# Substitutions in a minibinder against a Bacillaceae polysaccharide deacetylase

A tyrosine stood out from a helix of the target, a polysaccharide deacetylase family protein from Bacillaceae, with a histidine and a phenylalanine nearby and charged residues around them. A 70-residue minibinder was designed against this surface. All structures and changes in binding described here came from a computational model and were not measured.

Target sequence: MSDGVEVNFNSNEGWSRLPGKTGCVLLTFDDGPGRQTADIVSILNHYDVKGLFFWQGHLLHHKRPFQNLLQSGHEIGTHAHQHVDLTRLKPEHVRYQLFTGKRELERLTGQKISYFRPPYGKINTTVRTVASELELTTVLWNISSYDWDPHMTAETIVERAANAGTNSIVLLHERKVTVQALPRLIESLRANGRHLLSRSDRLPFS

Starting binder sequence: MISEEEFIEKAFKLYKEKLGEKAKGLTFEDFRKKAKDIIKFYGLRDKIRYFGDDELETFVDALEFILIKR

Folding the sequences together gives this model.
Amino acid sequence: MSDGVEVNFNSNEGWSRLPGKTGCVLLTFDDGPGRQTADIVSILNHYDVKGLFFWQGHLLHHKRPFQNLLQSGHEIGTHAHQHVDLTRLKPEHVRYQLFTGKRELERLTGQKISYFRPPYGKINTTVRTVASELELTTVLWNISSYDWDPHMTAETIVERAANAGTNSIVLLHERKVTVQALPRLIESLRANGRHLLSRSDRLPFS
Amino acid sequence: MISEEEFIEKAFKLYKEKLGEKAKGLTFEDFRKKAKDIIKFYGLRDKIRYFGDDELETFVDALEFILIKR
């Protein structure tokens, strides 16, 4: 383990890294939409860095500013409908969570939703099967920023995540400290020789 | 404005209308049991009175996804 922030999932659980020839780093943001979304999008736009946002269906509201996010070339996936451990649910409830999370995003955005990240990163055979039925690509991560931890500072977040290797998927959240860290995180990744996906790039999960 | 039971009745009517033959054999009682389970487990009781046609349609489509997957 290179620096203690790397996370390893089994290869059959979903994409924990970008495909091997991608050559980029992807920044991802869980648990929105929220008050920090607009600031995160503004920073990503300034640096021309694509973000992938995993939003909870029950938090959606037509007054949340998603249009600029989508028009700027960022992407949205479902974080299910509610932030619950899907592996503890009976199959019918897994089906409800994934279907409703996907459908609510599609109704709001008018676009097909193709990406899913399980709450807590917890996935089992039932969840994978339902995600496949819904044509959802499961996106996990290999680098955790720990920006959810109230003891983390912007500086510590950058120290943890800026050493991400090529093809890394970095887990962030929509927190104030994340907004504070994000410019230096991008600059540090680039200074370390990493390329970040541009807003004009397609996500490479095919 | 709308009660949970009235919502479930509307949902069942819409479900049968949309699925036609695919809904053959499904009783209201079977549908009601599933609908109440979902409403209870996900805390929808307090929200149902504010649901409009879009939320009703999403709920019906979710029930289809649950019930028709064989």

The tyrosine, Y96, was contacted by I38 and Y42 from the binder's second helix and by A62 and I66 from its fourth. Binder K34 and D37 formed salt bridges with target E92 and K90, and binder D61 formed one with target R103. Each variant was compared with the parent sequence, meaning the best design up to that point. All substitutions were in the binder.

## K34N/E55K/A62I

K34N/E55K/A62I scored below the starting design. In the parent sequence, K34 paired with target E92, E55 only grazed R107, and A62 lay against Y96 and F99. The model could not place the variant reliably. A lost salt bridge, a positive charge near arginine or extra bulk at position 62 might each have contributed.

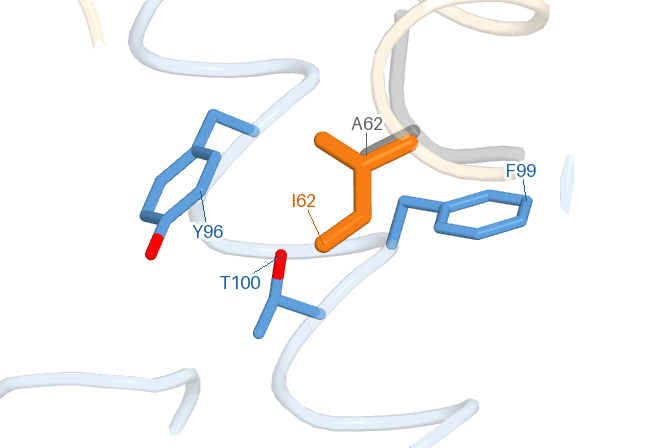
A62I with target Y96, F99 and T100, showing the old side chain in gray, the new one in orange and the target's residues in blue. Only one of the repeated predictions is pictured each time, with dashes for its possible hydrogen bonds; the text follows the consensus of the predictions, so the two can differ.

## D61V

D61V was predicted to destabilize the complex. The aspartate had rested against target F99 and formed a salt bridge with R103. Valine cannot pair with arginine, which may explain the result, although no dependable binding geometry emerged to confirm it.

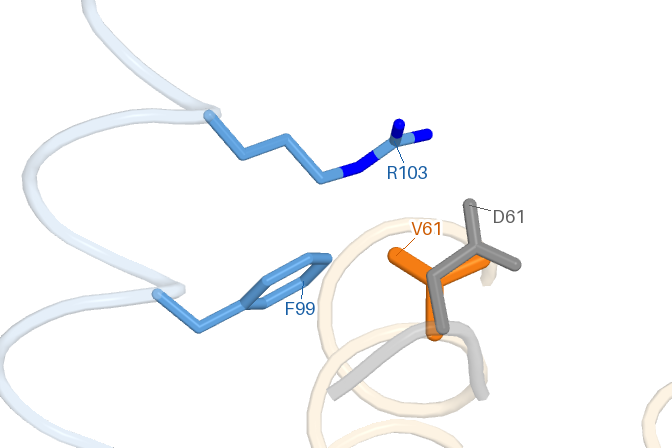
D61V with target F99 and R103.

## K40S/V60A/L63M

K40S/V60A/L63M came out ahead in the prediction and became the parent sequence. None of these positions touched the target consistently, before or after. Elsewhere, binder I38 gained packing against target H93, and binder F59 against Y96. The substitutions may have changed how the helices settled, but none could be credited individually.

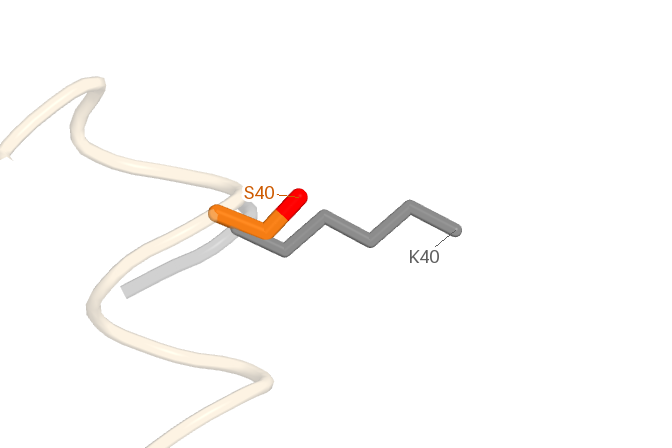
K40S, with no target residue near enough to draw.

## I38V/T58E/F65Q

I38V/T58E/F65Q was expected to hurt binding greatly. I38 had contacted target H93 and Y96, T58 had hydrogen-bonded to E104, and F65 had covered R95, F99, V130 and L134. The variant's placement was uncertain. Plausible costs included a glutamate facing the like-charged E104 and a polar glutamine on a largely hydrophobic patch.

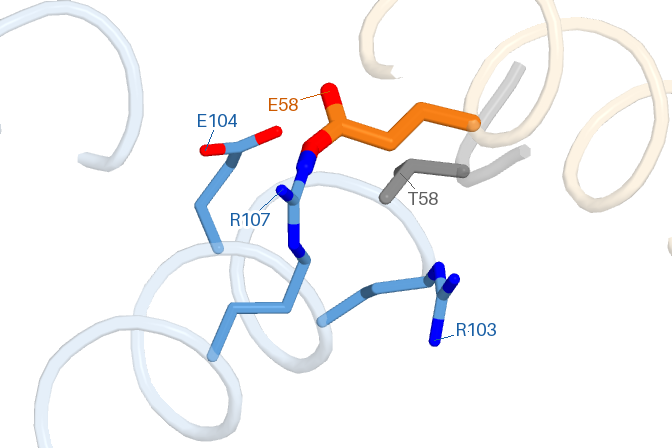
T58E with target R103, E104 and R107.

## F65V

With F65V alone, the design scored below the parent sequence. Valine still touched target R95 and F99, but lost the contacts with V130 and L134 and the backbone hydrogen bond to R95. The short, branched side chain apparently could not span the patch that phenylalanine had covered.

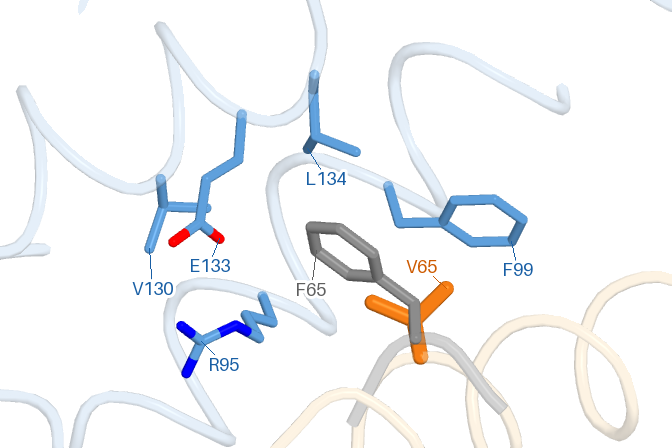
F65V with target R95, F99, V130, E133 and L134.

## I38V

I38V on its own came out behind in the prediction. Isoleucine had lain against target H93 and Y96, and valine is one carbon shorter. That reach may have mattered, though the modelled complex was too uncertain to show which contacts changed.

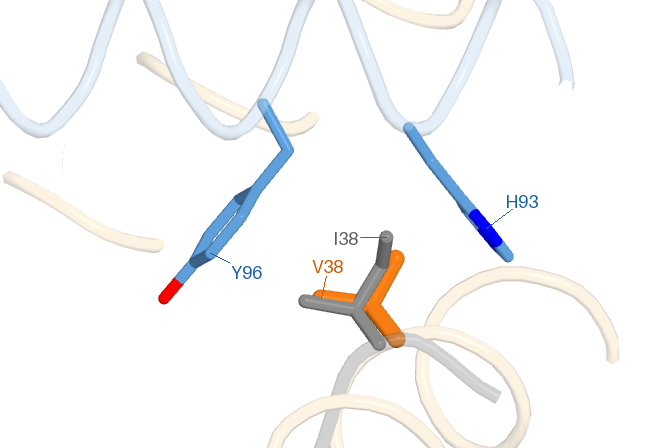
I38V with target H93 and Y96.

## F41L/A62Y/F65L

F41L/A62Y/F65L was predicted to destabilize the complex severely. It removed the ring that met target L89 and H93 and the ring that reached V130 and L134, while adding one in alanine's place beside Y96 and F99. No reliable arrangement was found, so lost packing could not be distinguished from crowding.

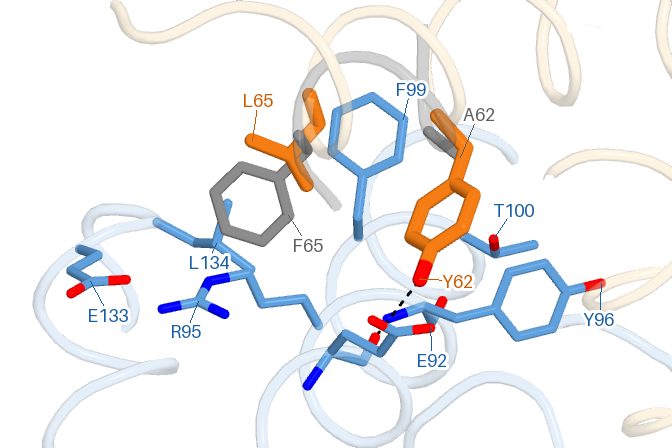
F65L and A62Y with target residues including R95, Y96, F99 and L134.

## Y42F

Y42F was predicted to stabilize the complex greatly and was carried forward. In the parent sequence, Y42 had contacted only target Y96. F42 packed against Q82, L89, H93, Y96 and Q97, and made a backbone hydrogen bond to Q82. Removing the hydroxyl probably let the ring settle against these residues without having to satisfy a polar group.

Other binder residues responded. L44 reached target Y96, T58 reached T100 and D54 formed a salt bridge with R107, while I38 lost contact with H93.

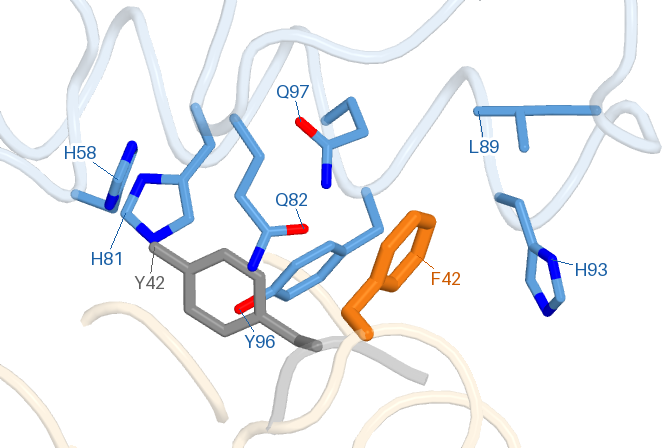
Y42F with target residues including Q82, L89, H93, Y96 and Q97.

## L44G

L44G scored far below the parent sequence. Leucine, in the binder's third helix, had packed against target Y96, whereas glycine made no consistent contact. A new hydrogen bond from binder Y50 to Y96 did not compensate. Besides removing hydrophobic surface, glycine may have loosened the helix.

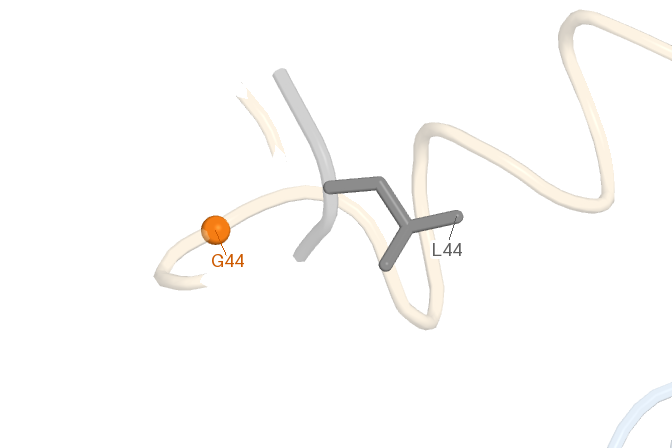
L44G, with the old binder overlaid on the new pose and no target residue near enough to draw.

## D37Q/K47Y/A62W

For D37Q/K47Y/A62W, the prediction fell far behind the parent sequence. D37 had paired with target K90 and hydrogen-bonded to H93, and K47 had hydrogen-bonded to H58. The variant could not be docked with confidence. Tryptophan seemed a poor fit for alanine's space against Y96 and F99, but the altered polar residues may also have counted.

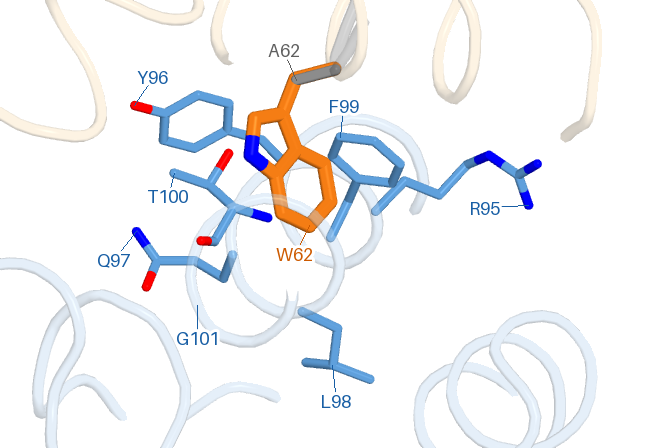
A62W, overlaid on the earlier design's pose, with target residues including R95, Y96, F99 and T100.

## L19Y/L26V/K34M

L19Y/L26V/K34M was expected to help binding and became the parent sequence. Positions 19 and 26 made no lasting target contact in either design. M34 kept lysine's packing against target E92 but gave up the salt bridge. Binder D37 also lost its salt bridge to K90, and D54 its backbone hydrogen bond to R107. The contacts did not explain the gain, but suggested that these polar links were dispensable here.

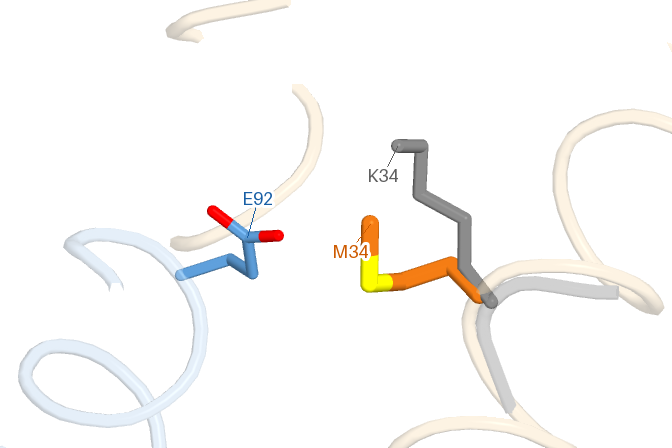
K34M with target E92.

## F42Y

The reversion F42Y came out behind in the prediction. Tyrosine kept most of phenylalanine's contacts and hydrogen-bonded to target H93, but no longer touched L89. Binder L44 lost Y96 and T58 lost T100, although the D37–K90 salt bridge and I38–H93 packing returned. The hydroxyl appeared to cost more in fit than it gained in hydrogen bonding.

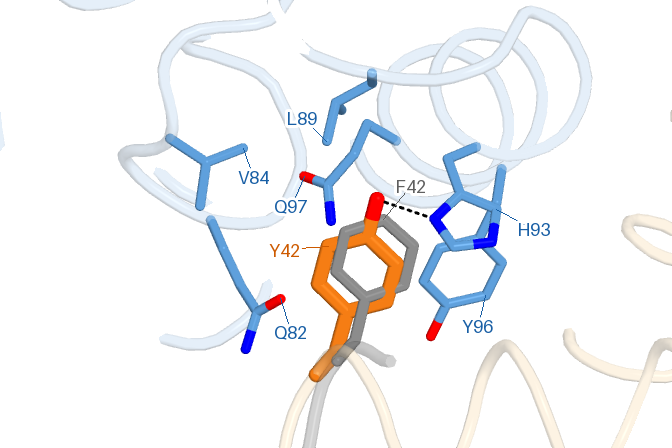
F42Y with target Q82, V84, L89, H93, Y96 and Q97.

## I38P/F42H/A62N

I38P/F42H/A62N was expected to hurt binding badly. All three original residues had packed against target Y96, and the variant had no trustworthy placement. Proline could have disrupted the second helix, while histidine and asparagine brought polar groups into sites that had held nonpolar ones.

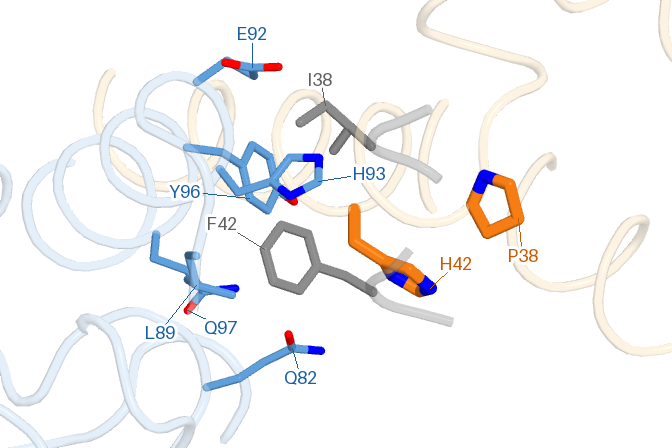
F42H and I38P, overlaid on the earlier design's pose, with target residues including L89, H93 and Y96.

## I38L/F42Q/D61F

I38L/F42Q/D61F scored below the parent sequence. L38 touched target H93 as well as Y96. Q42 hydrogen-bonded to H93 and Q97, but of phenylalanine's packing it kept only that against Y96. F61 lay against F99 and R103 without a salt bridge, while binder E57 paired with R103 instead and D37 regained K90. The new polar contacts apparently did not make up for the losses, though no substitution was isolated.

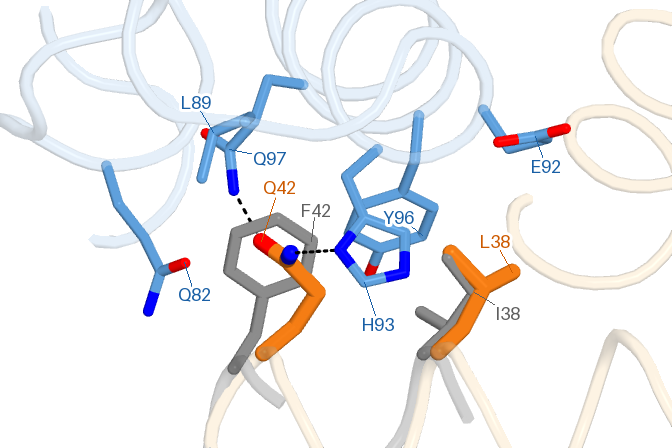
F42Q and I38L with target Q82, L89, E92, H93, Y96 and Q97.

## A62F

A62F was predicted to destabilize the complex strongly. Phenylalanine kept alanine's contacts with target Y96 and F99 and added R95, which binder I66 also reached. However, binder F42 lost its packing and backbone hydrogen bond with Q82, and F65 lost its backbone hydrogen bond to R95. The larger side chain probably wedged the binder out of position, consistent with the decline of every other variant that enlarged this residue.

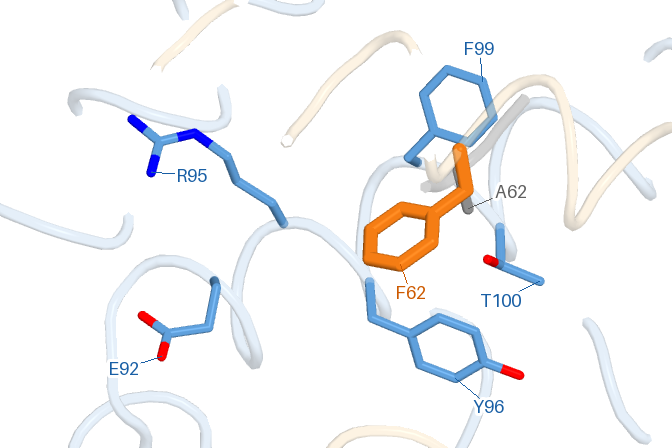
A62F with target E92, R95, Y96, F99 and T100.

## D37N/F65I/K69R

D37N/F65I/K69R was expected to hurt binding. N37 kept the hydrogen bond to target H93 while removing a negative charge near E92, and R69 preserved lysine's salt bridge to E133. I65 retained R95 and F99 but lost V130, E133, L134 and the backbone hydrogen bond to R95. The resemblance to F65V made position 65 the likeliest cause.

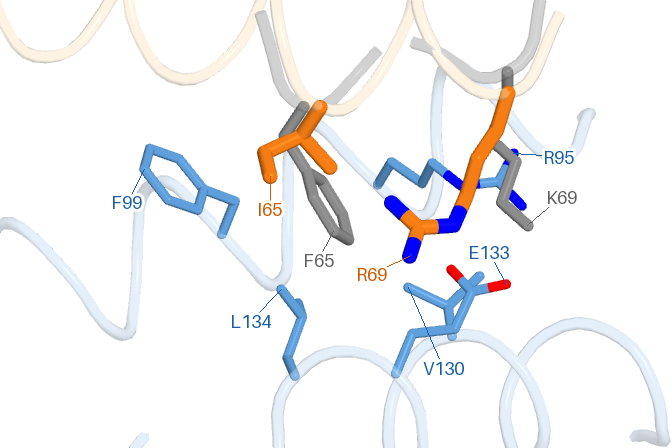
F65I and K69R with target R95, F99, V130, E133 and L134.

## D37S/F41V/K69P

D37S/F41V/K69P scored about level with the parent sequence and was not kept. S37 still hydrogen-bonded to target H93, and V41 kept H93 but lost L89. P69 made no consistent contact, giving up the E133 salt bridge but also removing a positive charge near R95. Relief of like-charge repulsion at positions 37 and 69 may have offset the losses.

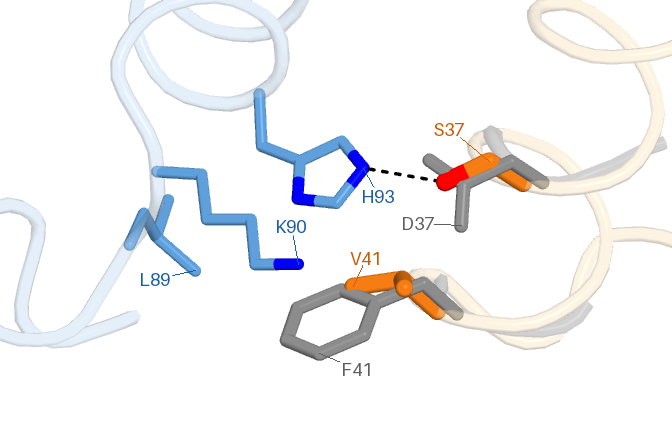
F41V and D37S with target L89, K90 and H93.

## The best design and what the predictions favored

The best design carried L19Y/L26V/K34M/K40S/Y42F/V60A/L63M. It scored far above the starting design, and its interface was predicted with confidence.

Final binder sequence: MISEEEFIEKAFKLYKEKYGEKAKGVTFEDFRKMAKDIISFFGLRDKIRYFGDDELETFADAMEFILIKR

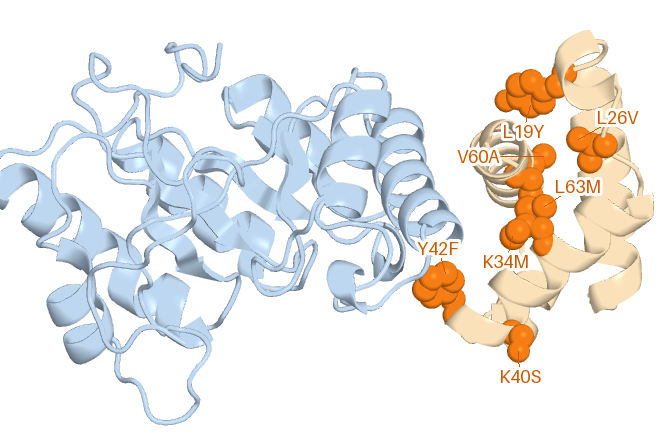
The final complex, with the target in pale blue, the binder in pale orange and side chains that differ from the start as orange spheres.

The predictions favored a close, nonpolar fit around target Y96, supplied by binder I38, F42, L44, F59, A62 and I66. Position 42 did best as phenylalanine, reaching from Y96 to L89 and Q82. Position 65 also favored phenylalanine, which extended past F99 to V130 and L134. Position 62 was best left as alanine, position 38 preferred isoleucine to valine, and position 44 preferred leucine to glycine.

At the polar edge, the predictions supported an aspartate at binder position 61 facing target R103, and the best design retained the hydrogen bond from T58 to E104. The salt bridges to target K90, E92 and E133 appeared more expendable, although that evidence came from combined substitutions. The changes to avoid were bulk at position 62, polar groups at 42, and shorter side chains at 38, 44 and 65.